Mutating a minibinder against a Panagrolaimus NadR/Ttd14 AAA domain

The binder covered a stretch of beta strands and the neighbouring helices on a NadR/Ttd14 AAA domain-containing protein from an unclassified Panagrolaimus. That surface mixed backbone open to hydrogen bonding with hydrophobic and charged side chains. All structures and outcomes here are model predictions, plausible but never checked by measurement.

Target sequence: MTKKTRNPPLKNAFSGKTTAQKQLQDLINIQYGNTWQSFIVSEASSLLYHGGVHRNALDEQQILQWQEDMVRLIFQLENSYENIAINEQKRNTLIICDRGAMDPKVFTSSEDDWSAILKNLGKTENDILDEYKAVIQLYTAPK

Starting binder, 77 residues: HLFVLDMYSRNDGKESFSHVEIDPDDVDDDDDDDDDDSEETRRRKEMKAMMLQIKIPQQFVVELLMSSSDPIIKILM

The binder's first strand paired with the target between Lys133 and Ala141. Its C-terminal strand ran between target segments Thr93 to Cys97 and Lys133 to Ile136, while its helix lay against target residues including Leu24, Tyr32 and Trp36. Each mutant was built from and compared with the reference, meaning the best design up to that point, initially the starting binder.

For the binder carrying S9A/F17Y, predicted association with the target was on par with the reference. Alanine rested against target Ala134 as serine had, and neither aromatic residue at binder position 17 made a lasting contact. Neither mutation was kept.

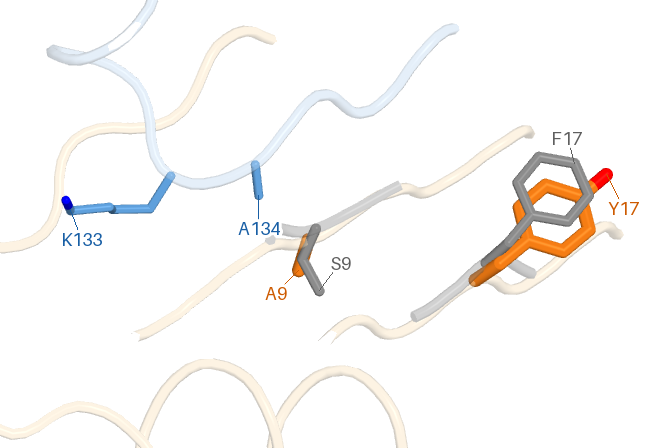
S9A/F17Y near target Lys133 and Ala134, with old side chains in gray, new ones in orange and target residues in blue. Throughout, dashed lines are the polar contacts of just the one model drawn; the text counts only contacts that most of the models share.

F17Y alone left the binder's predicted affinity essentially unaltered and was not kept. The position, on the binder's second strand, stayed out of the interface, so the added hydroxyl had no target partner. Elsewhere, binder Val61 lost touch with target Leu27 at no evident cost.

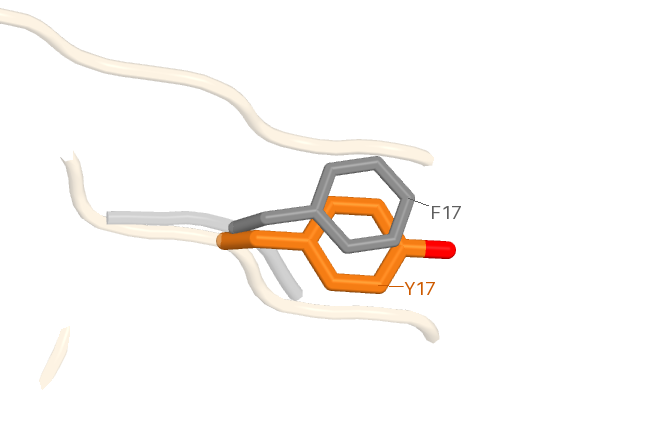
F17Y, with no target residue close enough to draw.

Against the reference, I73A/I75S was predicted to make a poorer binder. In the C-terminal strand, Ile73 had packed against target Trp36, Leu94 and Lys133, and Ile75 against target Leu94, Ile96 and Ala134. The mutant could not be placed reliably on the target. Shrinking both side chains probably left this hydrophobic surface unfilled, though their separate shares were unknown.

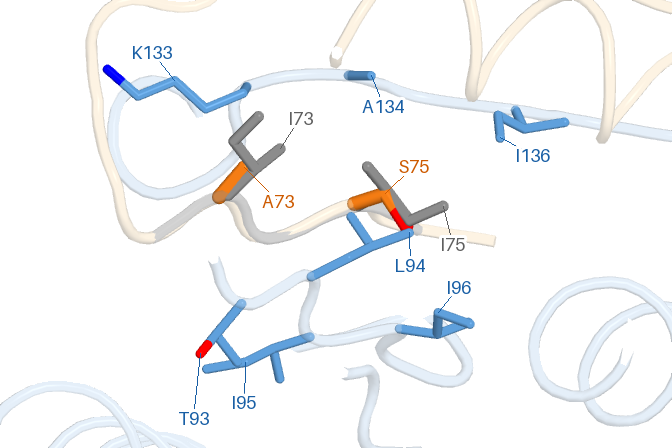
I73A/I75S among target residues including Leu94, Ile96, Lys133 and Ala134.

The predicted effect of R10V on binding was neutral. Valine preserved the first strand's backbone hydrogen bond to target Lys133 and added packing against target Leu129, Tyr132 and Ala134. The extra contact brought no clear benefit, so arginine stayed.

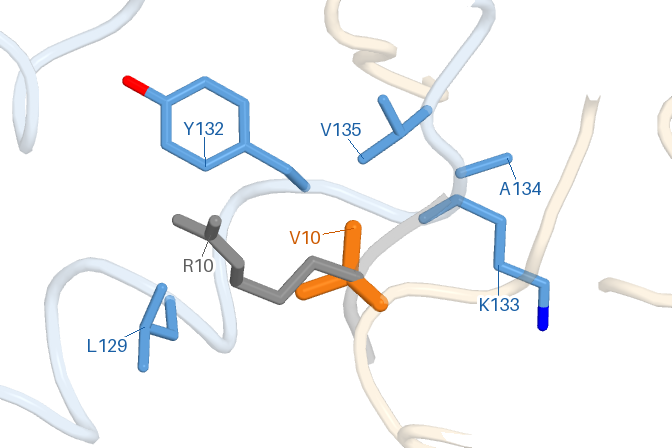
R10V near target Leu129, Tyr132, Lys133 and Ala134, with the old binder laid onto the new pose.

With I72R/I73T, modelled association was disfavored relative to the reference. Binder Ile72 had touched target Ala85 and Ile86, whereas arginine lay against target Glu82 and Ile86 without a salt bridge. Threonine retained the contacts of Ile73. Both mutations put polar groups where hydrocarbon had been, which may have made burial more costly.

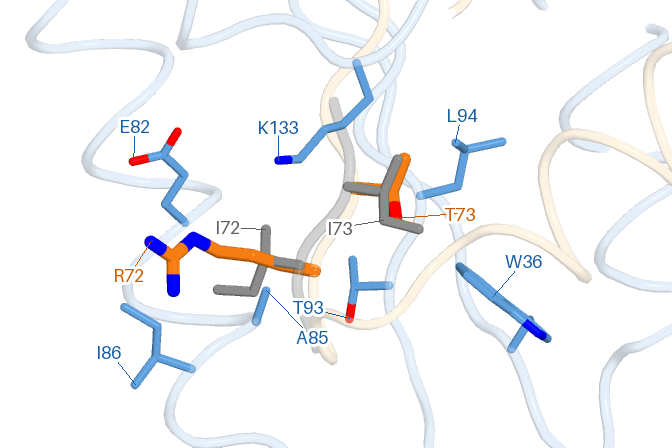
I72R/I73T with target residues including Trp36, Glu82, Ala85, Ile86 and Leu94.

L2T did not appreciably change computed affinity and was dropped. Like leucine, threonine made a backbone hydrogen bond to target Ala141 and touched target Lys143, suggesting that this end of the strand did not need a large hydrophobic side chain. Binder Ile54 meanwhile traded target Ala20 for Leu138.

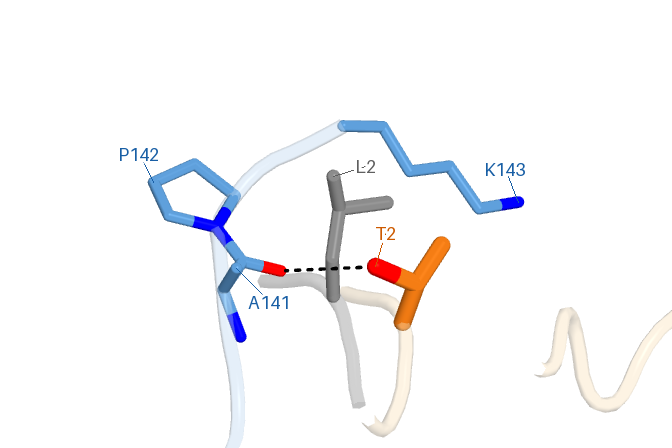
L2T beside target Ala141, Pro142 and Lys143.

D6E/F60E was predicted to give a far better binder, and it became the reference. Glu6 repeated the aspartate's contacts, pairing with the backbone of target Gln137 while packing against and hydrogen bonding to target Tyr139. In the binder helix, Phe60 had rested on target Ile136, but Glu60 had no persistent partner.

Other helix contacts shifted as well. Binder Gln53 now packed against target Leu138 and hydrogen bonded to the backbone of target Tyr139. Binder Val61 moved from target Leu27 and Tyr32 to Leu24, which binder Ile56 released. Losing the phenyl ring may have let the helix settle differently, but this mutant could not separate the two mutations.

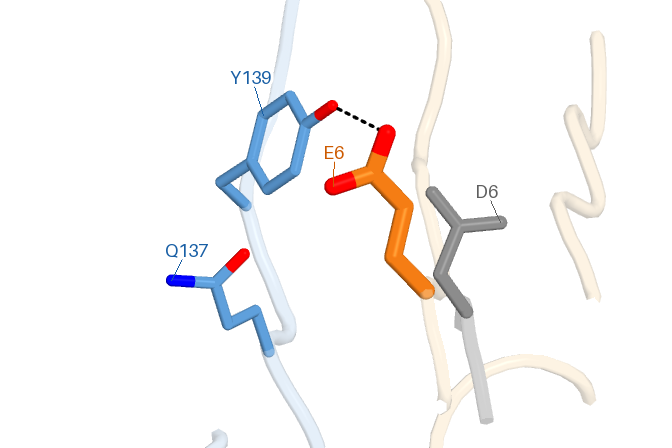
D6E beside target Gln137 and Tyr139.

On the new reference, the predicted effect of S9A was a large reduction in binding. Serine had packed against target Ala134, while alanine only grazed target Lys133 and Ala134. Binder Ile54 also lost target Thr19, and binder Leu76 lost target Cys97. These small changes hardly explained the drop, and since S9A had been tolerated alongside F17Y, its effect seemed to depend on the background.

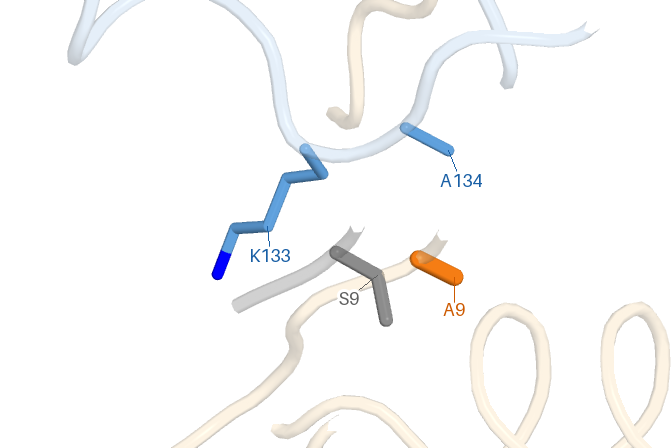
S9A beside target Lys133 and Ala134.

For L65D/I73M, association was predicted to be strongly disfavored, and no dependable bound structure emerged. Leu65 in the binder helix and Ile73 in the strand had both packed against target Trp36 and Leu94. Aspartate would bring a charge into that hydrophobic patch, and methionine lacks the beta branching that suits a strand. Either could have been responsible.

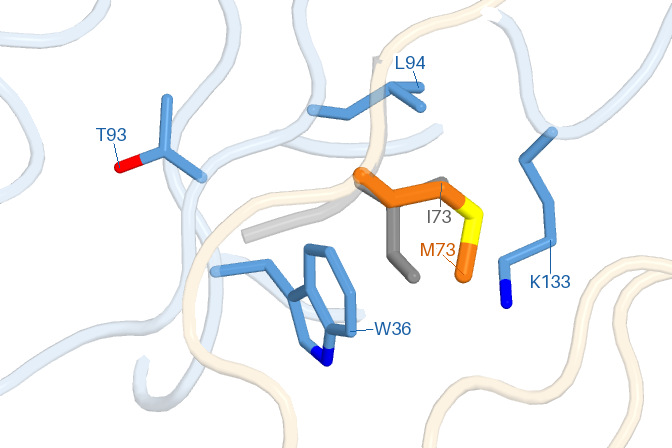
I73M near target Trp36, Thr93, Leu94 and Lys133.

L64Y/M77N sharply decreased predicted affinity and left the binder's placement uncertain. Binder Leu64 had leaned on target Lys133. The terminal Met77 had reached target Ala20, Gln21, Leu24, Ile96 and Ile136, a mostly nonpolar pocket that a short, polar asparagine would probably fill badly. Crowding by the larger tyrosine was also possible.

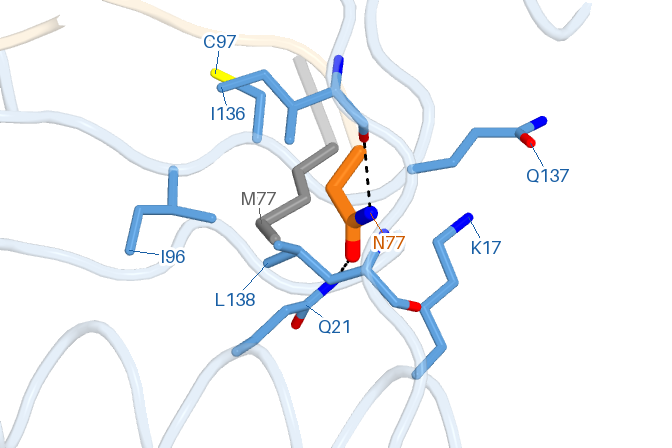
M77N among target residues including Lys17, Gln21, Ile96 and Ile136.

I75E was predicted to leave a far poorer binder, with no convincing bound arrangement. Binder Ile75 had packed against target Leu94, Ile96 and Ala134 while its backbone paired with target Ile95 and Cys97. Here a single mutation was enough, probably because a carboxylate is costly to bury among nonpolar side chains. The earlier loss with serine in I73A/I75S also fitted a need for hydrophobic bulk.

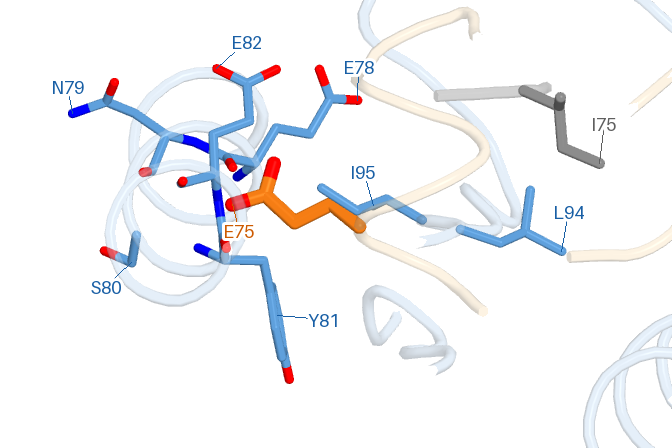
I75E laid onto the earlier design's pose, near target residues including Glu78, Glu82, Leu94 and Ile95.

The computed effect of I73L/K74Q was a large reduction in binding, and this mutant could not be docked with confidence either. Binder Lys74 had formed salt bridges with target Glu78, Glu82 and Glu131, an acidic cluster whose charge glutamine cannot offset. That was a plausible cause, although leucine also changed the shape presented to target Trp36 and Leu94.

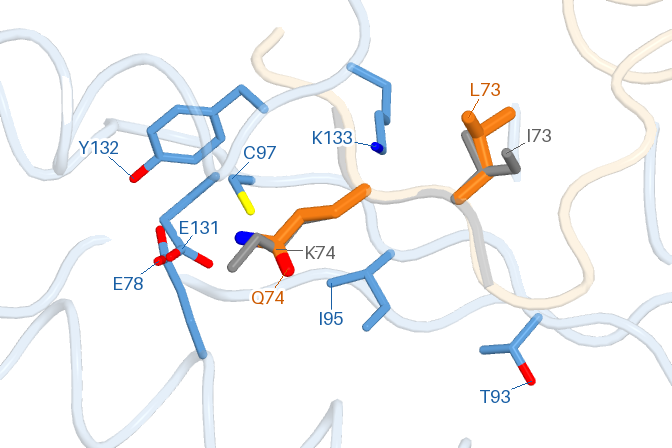
I73L/K74Q with target residues including Glu78, Ile95, Glu131 and Lys133.

For the binder carrying R10K/I73V, modelled association matched the reference, which was retained. In this background Arg10 formed a salt bridge with target Asp130, and lysine did the same. Valine preserved the backbone pairing and the packing against target Trp36, Leu94 and Lys133, presumably because it is hydrophobic and beta-branched like isoleucine.

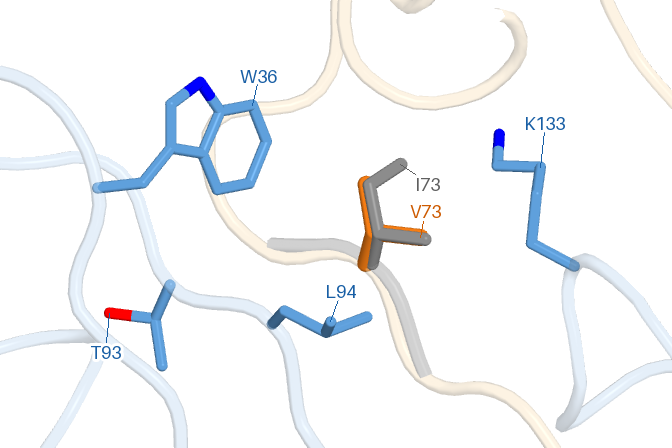
I73V near target Trp36, Thr93, Leu94 and Lys133.

Q53T greatly decreased predicted affinity, and the model found no reliable position for the binder. Threonine was probably too short to reproduce glutamine's packing on target Leu138 and its hydrogen bond to the backbone of target Tyr139. It is also less comfortable in a helix. The result suggested that the contacts gained with D6E/F60E mattered.

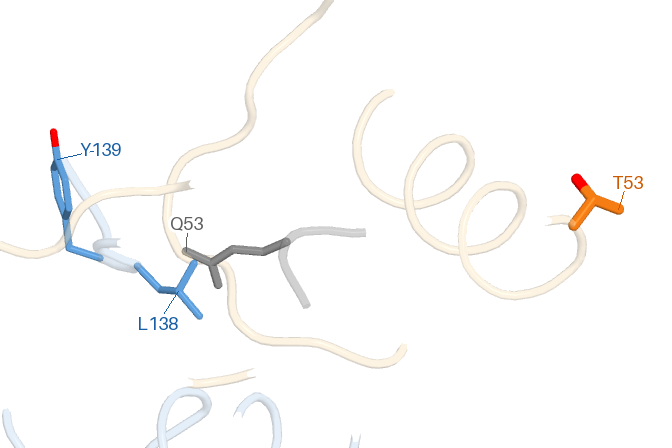
Q53T laid onto the earlier design's pose, beside target Leu138 and Tyr139.

Against the reference, I72L/K74Y was predicted to be a much poorer binder. Leu72 left target Ala85 and Ile86 for Glu82, Thr93 and Ile95. Tyr74 kept much of the lysine's packing and hydrogen bonded to target Glu82, but the salt bridges were gone. The binder's first strand and helix gained some packing, while its Ser9 lost target Ala134 and its Asp23 and Asp25 lost their salt bridges to target Lys143. Charge at position 74 again looked important, though it was not changed alone.

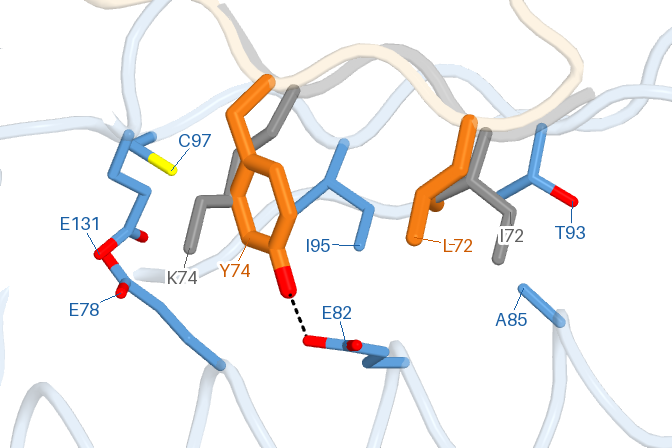
I72L/K74Y with target residues including Glu78, Glu82, Ala85, Ile95 and Glu131.

M66Q had a neutral predicted effect on binding and was not kept. Binder Met66 had lain against target Tyr32 and Trp36, whereas glutamine only brushed Tyr32. That packing appeared to be dispensable.

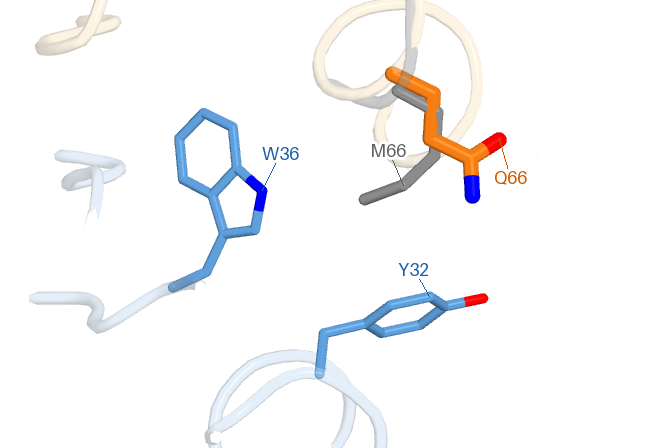
M66Q beside target Tyr32 and Trp36.

With N11R/D70E, predicted association was heavily disfavored. Neither residue at binder position 11 held a target contact. Asp70, in the loop before the binder's C-terminal strand, had formed a salt bridge with target Lys133, but glutamate made only glancing contact with target Trp36, Asn92 and Lys133. The extra methylene may have misplaced the charge, although an indirect effect of the arginine could not be excluded.

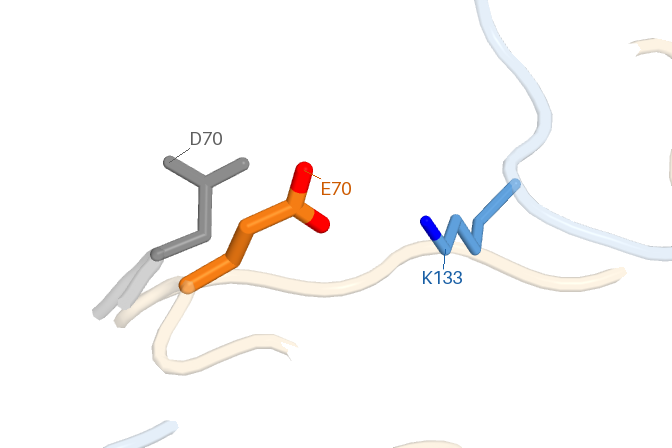
D70E beside target Lys133.

P57F increased the binder's predicted affinity and was carried into the new reference. Proline had scarcely reached target Ile136 and Leu138, while phenylalanine packed against both and against target Ala20 and Leu24. The ring probably filled a hydrophobic gap between the target's helix and strand, and removing proline may also have steadied the binder helix. Nearby packing adjusted, with binder Ile75 trading target Ala134 for Ile136 and binder Ile73 releasing target Leu94.

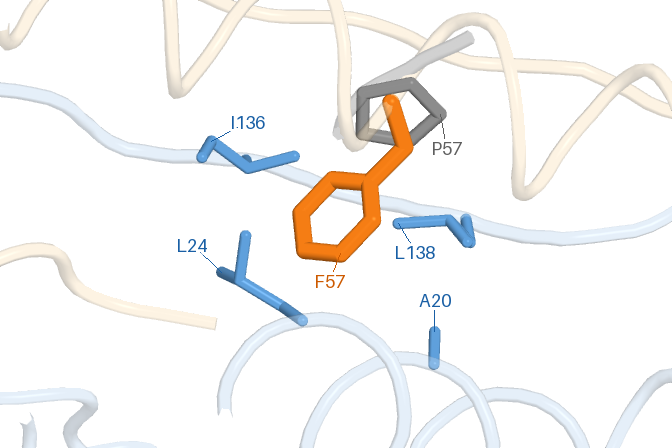
P57F among target Ala20, Leu24, Ile136 and Leu138.

E6D was predicted to leave binding much as it was, so glutamate stayed. Aspartate made the same contacts with target Gln137 and Tyr139, though binder Met7 lost target Ala134. This reversal pointed to F60E as the likelier source of the earlier large gain, with the caveat that it was tested with Phe57 present.

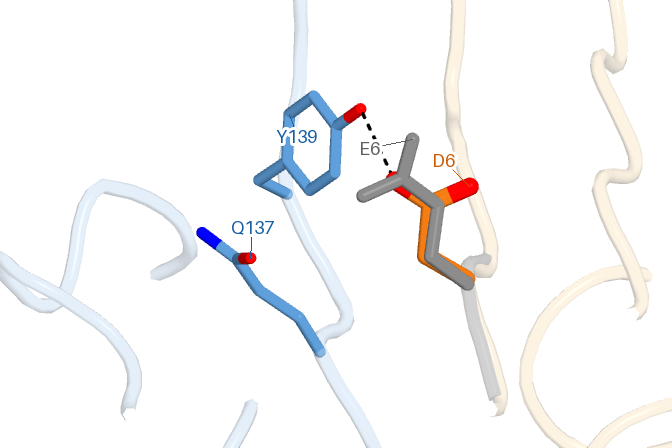
E6D beside target Gln137 and Tyr139.

The best design overall carried D6E/P57F/F60E. It was predicted to bind far better than the starting binder, and its interface was modelled with confidence.

Final sequence: HLFVLEMYSRNDGKESFSHVEIDPDDVDDDDDDDDDDSEETRRRKEMKAMMLQIKIFQQEVVELLMSSSDPIIKILM

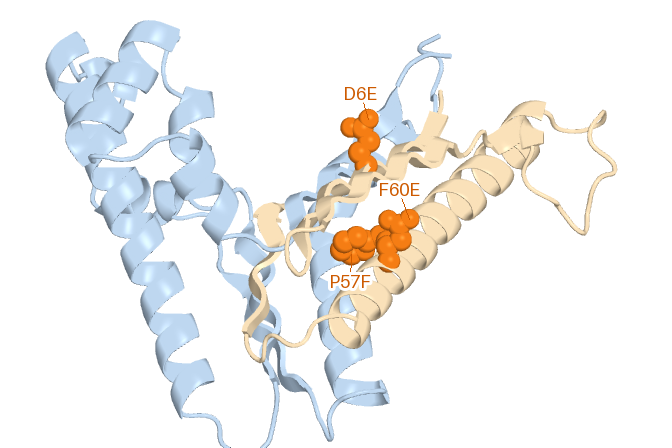
The whole final complex, with the target in pale blue, the binder in pale orange and side chains that differ from the start as orange spheres.

Taken together, the predictions favored a binder that paired both interface strands with the target's backbone and fitted the C-terminal one closely. That meant hydrophobic, beta-branched residues at binder positions 73 and 75, against target Trp36, Leu94 and Ile96, and Lys74 facing target Glu78, Glu82 and Glu131. Only position 75 among these was tested alone. Binder Leu65, Asp70, Ile72 and Met77 also looked worth keeping, on the weaker evidence of double mutants.

In the binder helix, the predictions favored Gln53 reaching the backbone of target Tyr139, a large hydrophobic residue at 57 between target Leu24 and Ile136, and probably glutamate over phenylalanine at 60. Binder positions 2, 6, 10, 17 and 66 tolerated the substitutions tried, while Ser9 was safer left alone. The changes to avoid were putting charged or small polar residues against the hydrophobic patches, shortening Gln53 and removing the positive charge opposite the target's acidic cluster.